The binder covers a largely helical surface of a winged helix-turn-helix transcriptional regulator from the Terrabacteria group. This surface joins a stretch near the target's N-terminus to a later segment bearing serines, threonines, a tyrosine and a lysine. All complexes described here are modeled, and all binding outcomes are predictions from those models rather than measurements.

Target sequence: MDYGTCAAVCNVLSDATRLKIVDMLSCEEMCACDLLEHLEISQSTLSYHMKALTSCGLVLGEKQGPWMRYHLDTTRFEELARYIGHLSMEKEDCICEAAKRNCADSIKVNEQMEEKK

Starting binder, a 93-residue minibinder and the initial running best: HPKSAEELELDEELQEVIDELGDVGYDVLEAHLKAGNTAIAAELMSAAKEAVQEFDELEEEYKEAESAEEKREVLEEMRAVLEEHAAAVEKYQ

Computed backbone of the complex, before any changes:
């Protein structure tokens, strides 16, 4: 996972209804009719949310007779959680340390040249 | 009070048109999300949300319709929305 794909998944989760759907699916695998019963939304609105969730890989769906049945990809969620947690951790190879090192080297060279004058 | 054969057929058509709306641009959205193309994915989701909002109103009209003729008129409007959305999504392919 990288900045781009993490941002894309986060955009999909950036909706209260989709967060509620994820929470409901953590309890058990559910069909579209179960979700409709609890969410008080239209069938089209549910289809929209589920398409977004399945498109980014957080939810897996399969056709079971006339109905879709959904479950979480918990491995994908664990990957997301680890990546987000890593962003906030102090780490040896942080992006800012590499940038600071390059800038510090440039400043030292310029200061030495100015002092010779 | 059991539904007539015509009413059951119209309910099946309603389900079909709802499924068709959900399929418009799905593969394109999936590809962009997997590639991390956040801006394009957001535009695709926004277009889908607009079409779904139109469908929300039409689904309510369908539920409130008292005759097969009224239901048929609603389905014709839903198909027009579906065609508009399919055209709007084409530019993201």
């Amino acid at each position: 996972m990288d900045y781009g794909t993490c941002a894309a998944v986060c955009n999909v989760l950036s909706d209260a209804t989709r967060l509620k759907i994820v929470d409901m699916l953590s309890c058990e695998e559910m069909c579209a009719c179960d979700l409709l019963e609890h969410l008080e939304i239209s069938q089209s609105t549910l289809s929209y949310h589920m398409k977004a969730l399945t498109s980014c890989g957080l939810v897996l769906g399969e056709k079971q007779g006339p109905w879709m049945r959904y479950h979480l990809d918990t491995t994908r969620f664990e990957e997301l959680a680890r990546y987000i947690g890593h962003l906030s951790m102090e780490k040896e190879d942080c992006i800012c340390e590499a940038a600071k090192r390059n800038c510090a080297d440039s400043i030292k060279v310029n200061e030495q040249m100015e002092e010779k004058k | 009070h059991p539904k007539s054969a015509e009413e059951l057929e119209l309910d099946e058509e309603l389900q079909e048109v709802i499924d068709e709306l959900g399929d418009v641009g799905y593969d394109v959205l999936e590809a962009h999300l997997k590639a991390g193309n956040t801006a394009i994915a957001a535009e695709l989701m926004s277009a889908a949300k607009e079409a779904v909002q139109e469908f929300d109103e039409l689904e309510e009209e369908y539920k409130e319709a008292e005759s097969a003729e009224e239901k048929r008129e609603v389905l014709e409007e839903m198909r027009a929305v579906l065609e508009e959305h399919a055209a709007a999504v084409e530019k993201y392919q």

Once the G22D+Y26H variant is considered, binding is expected to fall sharply relative to the running best. Binder Tyr26 lies against target Lys51 and Ser55 and hydrogen-bonds to Thr54, while binder Gly22 grazes target Ser47 and Lys51. The variant cannot be placed reliably, so crowding by aspartate and loss of the tyrosine both remain possible causes.

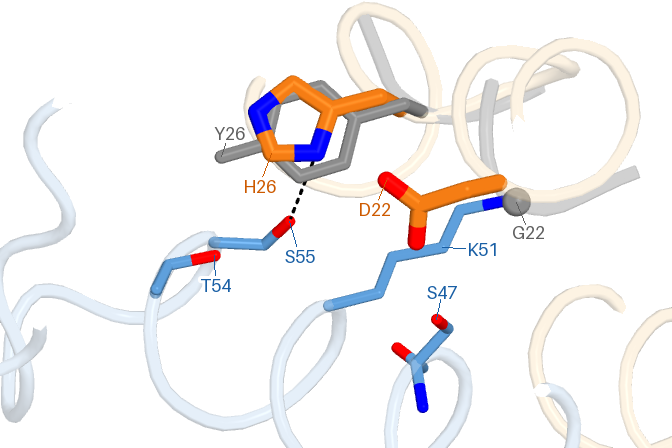
G22D+Y26H near target Ser47, Lys51, Thr54 and Ser55, with old side chains gray, new ones orange and target residues blue. Dashes in these pictures mark polar contacts in a single prediction; the discussion ignores those that don't recur across predictions.

Once I18K+A35G is introduced, the design becomes a much weaker binder in the model. Binder Ile18 rests on target Gln43 and Ser44, and binder Ala35 only brushes target Thr5. No dependable arrangement emerges; lysine may disrupt the packing, or glycine may destabilize the second helix.

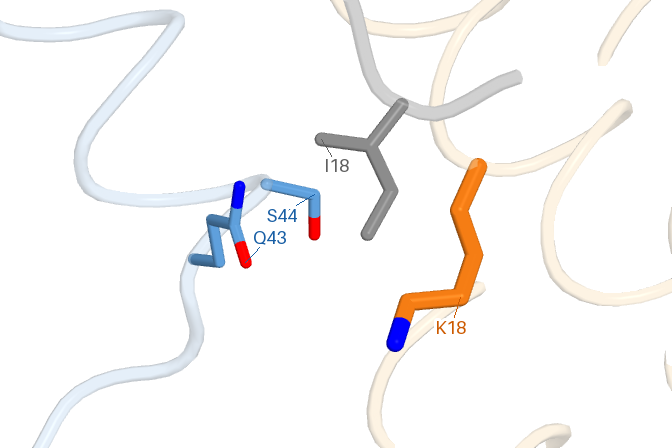
I18K beside target Gln43 and Ser44.

If L33Q+G36E is tested, it should come out far behind the running best. Binder Leu33 fills a mostly nonpolar patch of target Ala8, Val12, Ser55 and Cys56, of which glutamine retains only Ala8, suggesting a poor polar fit. Glu36, in a binder loop, finds no lasting partner. The binder shifts, and its Tyr26 loses target Lys51 and Thr54.

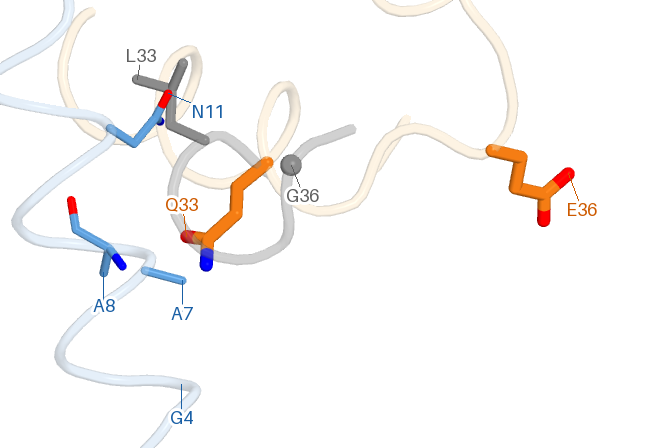
L33Q+G36E near target Ala7, Ala8 and Asn11, with the old binder superposed on the new pose.

With E30K+M45L in place, predicted binding is stronger than for the running best, and both mutations are carried forward. Binder Lys30 touches target Ser55 as glutamate did. Binder Leu45 keeps the backbone hydrogen bond to target Tyr48 but contacts Ala52 instead of Val12. The branched leucine may fit better, although the charge reversal could also contribute.

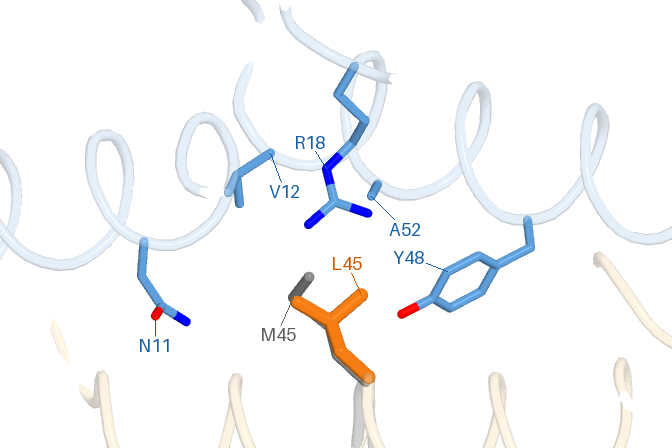
M45L among target Val12, Tyr48 and Ala52.

Engineered into the running best, Q15M+T38A is predicted to tighten binding, and both mutations are retained. Binder Met15 lies against target Gln43, which glutamine only skims in the running best. Binder Thr38 contacts target Ala8 and Asn11, whereas alanine meets Ala7 and Ala8 and forms a backbone hydrogen bond with Asn11. Binder Leu45 also reaches that asparagine, so the smaller residue may allow a closer approach.

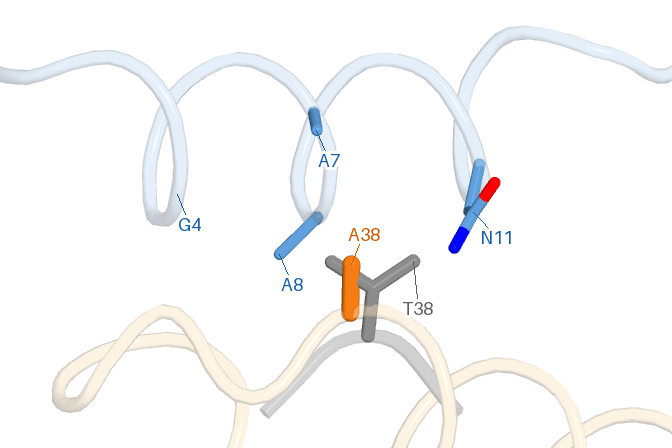
T38A beside target Ala7, Ala8 and Asn11.

Computed binding strength for L29F+K49S seems lower than for the running best. Binder Phe29 adds target Ala52 to the Ser55 contact, and binder Ser49 still touches target Tyr48. However, binder Leu33 loses target Val12, and binder Leu45 trades Asn11 and Ala52 for Tyr48. The bulky ring may displace its neighbors.

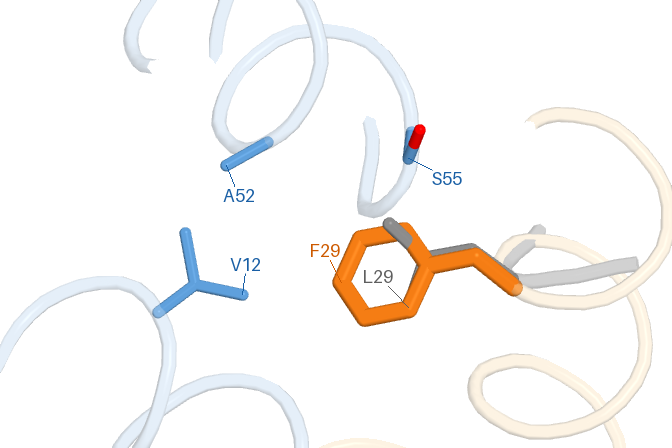
L29F near target Val12, Ala52 and Ser55.

Once Y26R+E59K is considered, binding is expected to decrease steeply. The variant has no trustworthy placement. Arginine at binder position 26 would bring positive charge toward target Lys51, and lysine replaces the binder Glu59 carboxylate that hydrogen-bonds to target Ser44. Either could be responsible.

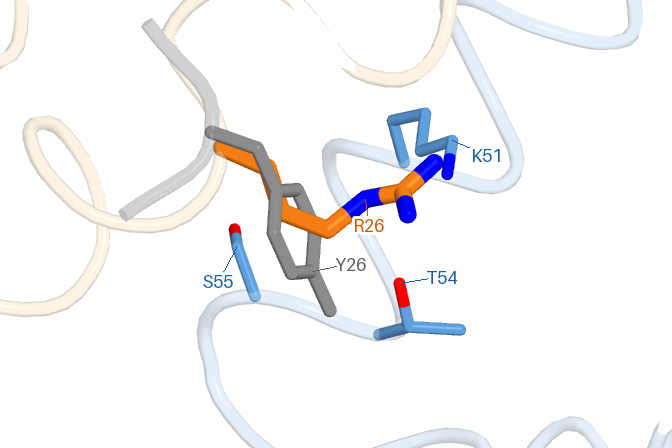
Y26R near target Lys51, Thr54 and Ser55, with the variant superposed on the earlier design's pose.

Once A38L+E59H is introduced, the modeled binder becomes much weaker. Binder Leu38 touches target Ala7 and Asn11 but gives up Ala8 and the backbone hydrogen bond, consistent with excess bulk. Binder His59 has no persistent contact to replace the bond to target Ser44.

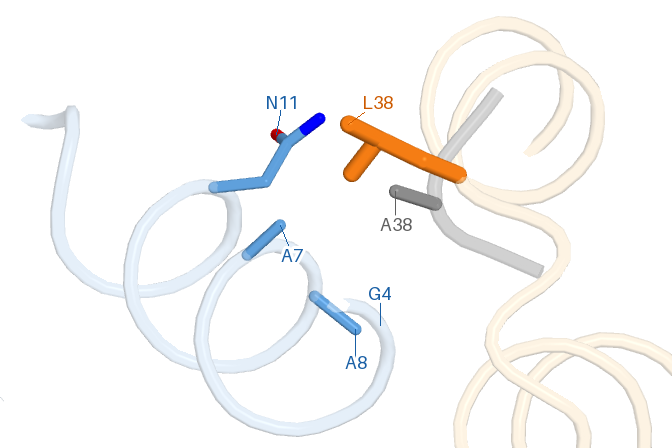
A38L beside target Ala7, Ala8 and Asn11.

If M15N+D56S is tested, it should come out level with the running best, which is kept. Binder Asn15 exchanges packing for a hydrogen bond to target Gln43. Binder Ser56 preserves the aspartate's hydrogen bonds to target Ser42 and Thr45, suggesting that this site needs a polar group more than a charge.

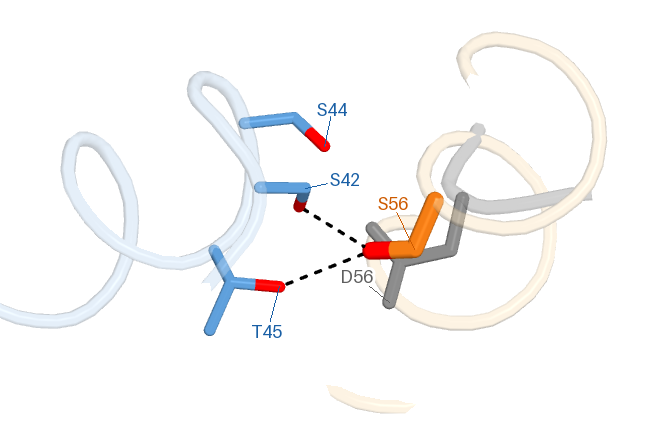
D56S near target Ser42, Ser44 and Thr45.

With K30R+A35R in place, predicted binding is about the same, and neither mutation is adopted. Binder Arg30 meets target Ser55 as lysine does, and binder Arg35, like alanine, scarcely reaches target Thr5. The longer side chains apparently add nothing useful.

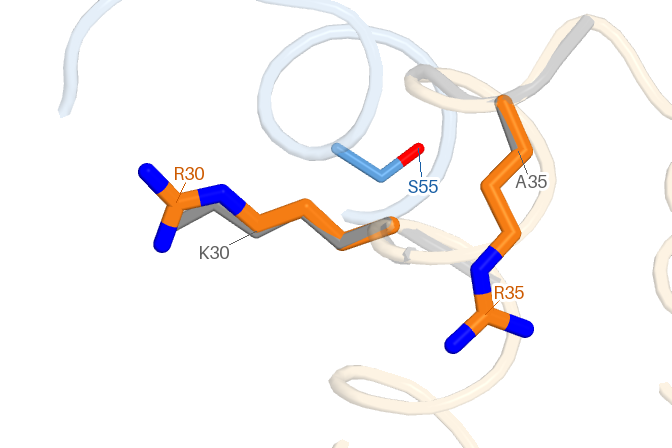
K30R+A35R shown with target Ser55.

Engineered into the running best, Y26E+A48G is predicted to preserve binding and is not carried forward. Binder Glu26 loses target Thr54 and Ser55 but forms a salt bridge with Lys51, which may compensate. Binder Gly48 relinquishes most of the alanine's contact with target Tyr48.

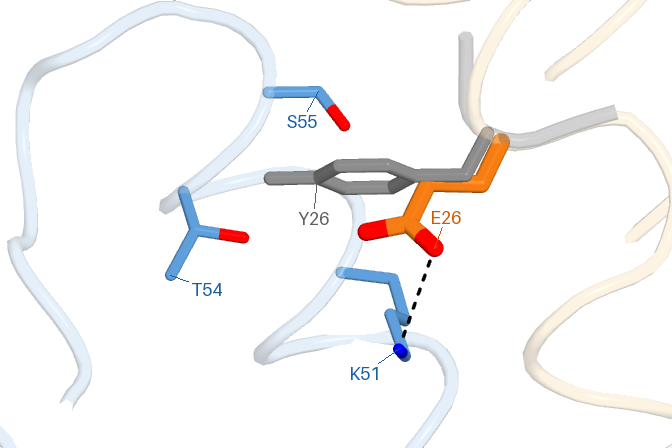
Y26E near target Lys51, Thr54 and Ser55.

Computed binding strength for M15N+Y26A seems lower than for the running best. Binder Asn15 again hydrogen-bonds to target Gln43, while binder Ala26 retains only a faint contact with target Ser55. Because M15N is tolerated alongside D56S, removing the tyrosine without a compensating interaction is the likelier cause.

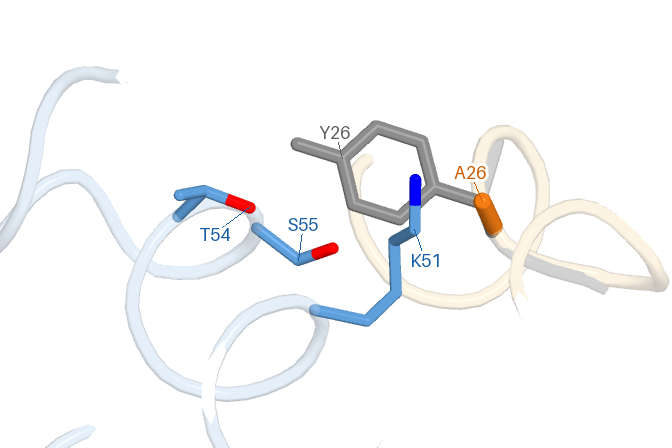
Y26A near target Lys51, Thr54 and Ser55.

Once L33E+K49E is considered, binding is expected to drop greatly. Binder Glu33 abandons the leucine's nonpolar patch for a hydrogen bond to target Asn11, and binder Glu49 disengages from target Tyr48. Binder Tyr26 also loses its bond to target Thr54. As with glutamine, a polar group seems ill suited to position 33.

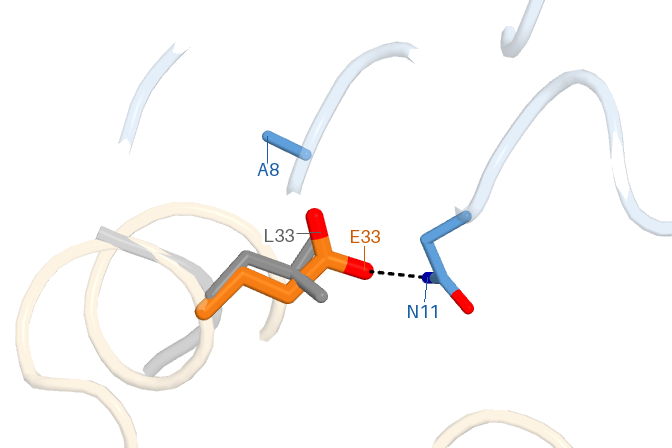
L33E near target Ala8 and Asn11, with the old binder superposed on the new pose.

Once Y26F+V52I is introduced, the binder is predicted to become far weaker. Binder Phe26 keeps target Lys51 and Ser55 but cannot hydrogen-bond to Thr54. Binder Ile52 keeps target Thr45 and Tyr48 but loses Ser44, and binder Lys49 separates from that tyrosine. Since the Glu26 variant tolerates losing the Thr54 bond, crowding by isoleucine may share responsibility.

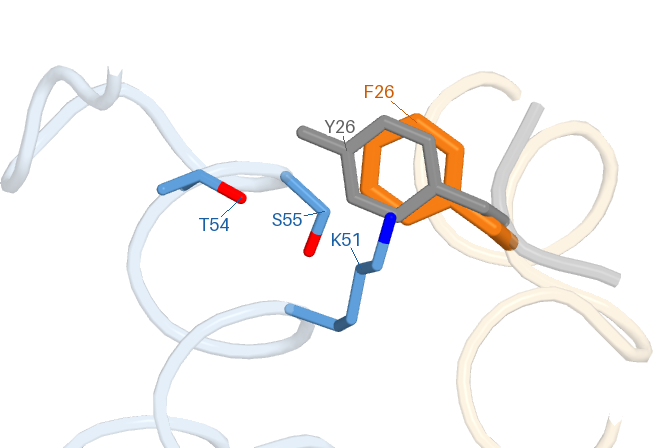
Y26F near target Lys51, Thr54 and Ser55.

If A48V+E59D is tested, it should come out well behind the running best, by a large margin. Binder Val48 still contacts target Tyr48, but binder Asp59 loses the bond to target Ser44, and binder Met15 leaves target Gln43. Aspartate keeps the glutamate's charge but is probably too short, though valine's bulk may also matter.

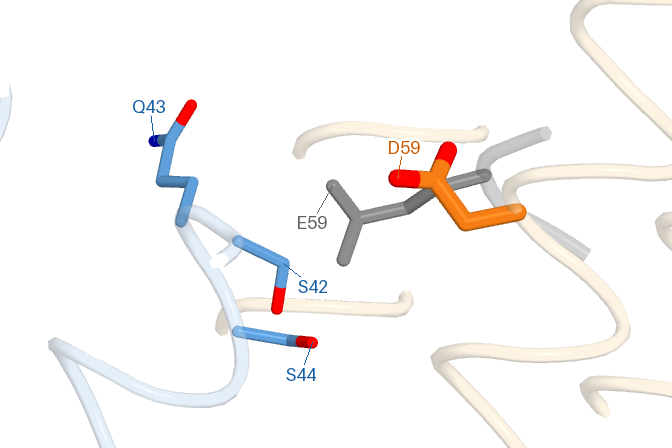
E59D near target Ser42, Gln43 and Ser44.

With D19E+L33I in place, predicted binding is stronger, and this variant becomes the running best. Binder position 19 makes no lasting target contact with either acid. Binder Ile33 stays against target Ala8, Ser55 and Cys56 while losing Val12. Its shape may suit the patch, but the contacts do not explain the gain.

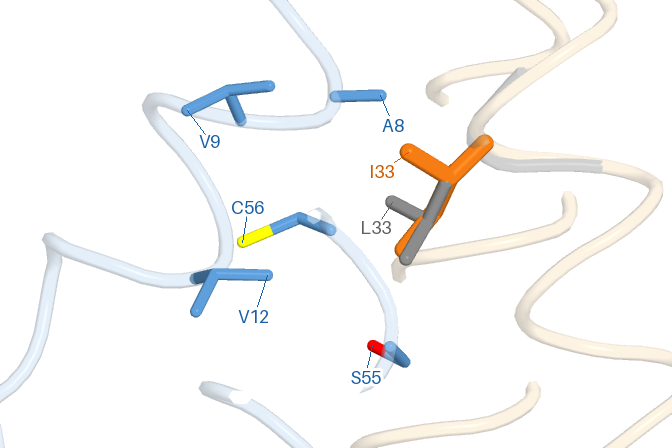
L33I among target Ala8, Val12, Ser55 and Cys56.

Engineered into the running best, K49E+A87E is expected to leave binding unchanged and is not retained. Binder Glu49 maintains contact with target Tyr48 despite approaching the like-charged target Asp15, and binder position 87 stays unengaged. This tolerance points to L33E as the main liability in L33E+K49E.

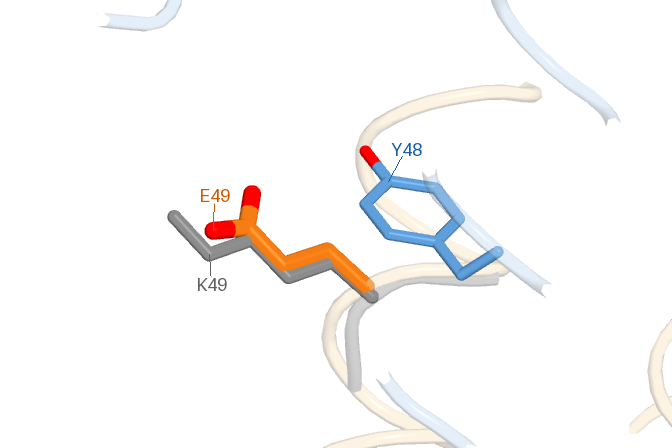
K49E beside target Tyr48.

Computed binding strength for Y26A+I33V seems lower than for the running best. Binder Ala26 loses target Thr54 and only grazes Lys51 and Ser55. The shorter binder Val33 retains target Ala8 and Cys56 but not Ser55. Both mutations thin the packing around that serine, and their effects cannot be separated.

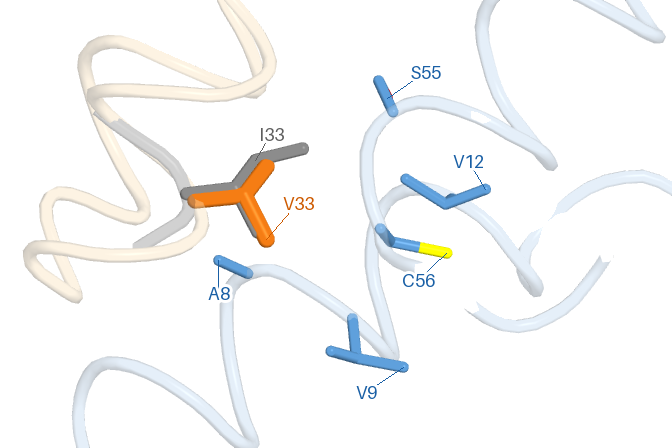
I33V among target Ala8, Ser55 and Cys56.

Once F55A+A68N is considered, binding is expected to stay level, so the running best stands. Binder Ala55 loses most of the phenylalanine's contact with target Ser44, and binder position 68 has no lasting target contact before or after. The ring therefore appears dispensable.

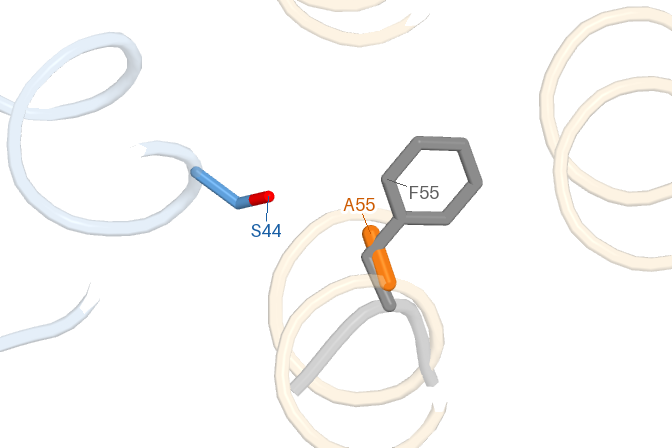
F55A beside target Ser44.

The best design overall carries Q15M+D19E+E30K+L33I+T38A+M45L. Its modeled interface is well defined, and it is predicted to bind far better than the starting binder.

Final sequence: HPKSAEELELDEELMEVIEELGDVGYDVLKAHIKAGNAAIAAELLSAAKEAVQEFDELEEEYKEAESAEEKREVLEEMRAVLEEHAAAVEKYQ

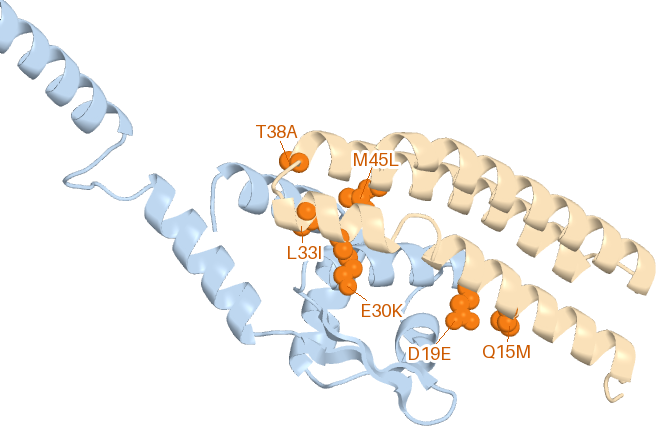
The final complex, with the target pale blue, the binder pale orange and side chains that differ from the start as orange spheres.

The predictions favor a binder that packs closely against the target's small nonpolar residues and reaches its hydroxyl groups with polar side chains. Binder position 33 suits isoleucine or leucine against target Ala8, Ser55 and Cys56, and position 38 suits a small residue beside target Ala7, Ala8 and Asn11. Position 26 suits tyrosine spanning target Lys51, Thr54 and Ser55, or possibly glutamate pairing with Lys51, which also forms a salt bridge with binder Asp23. Around target Tyr48, the favored design places Leu45 and Val52. Target Ser42, Ser44 and Thr45 are served by a long glutamate at binder position 59 and aspartate or serine at 56, with binder Met15 and Ile18 covering target Gln43.

Although every mutation is assessed in a pair, the predictions argue against polar residues at binder position 33, added bulk at 29, 38 or 52, lysine at 18, alanine, histidine, phenylalanine or arginine at 26, and replacement of Glu59. Binder positions 49 and 55 appear more forgiving.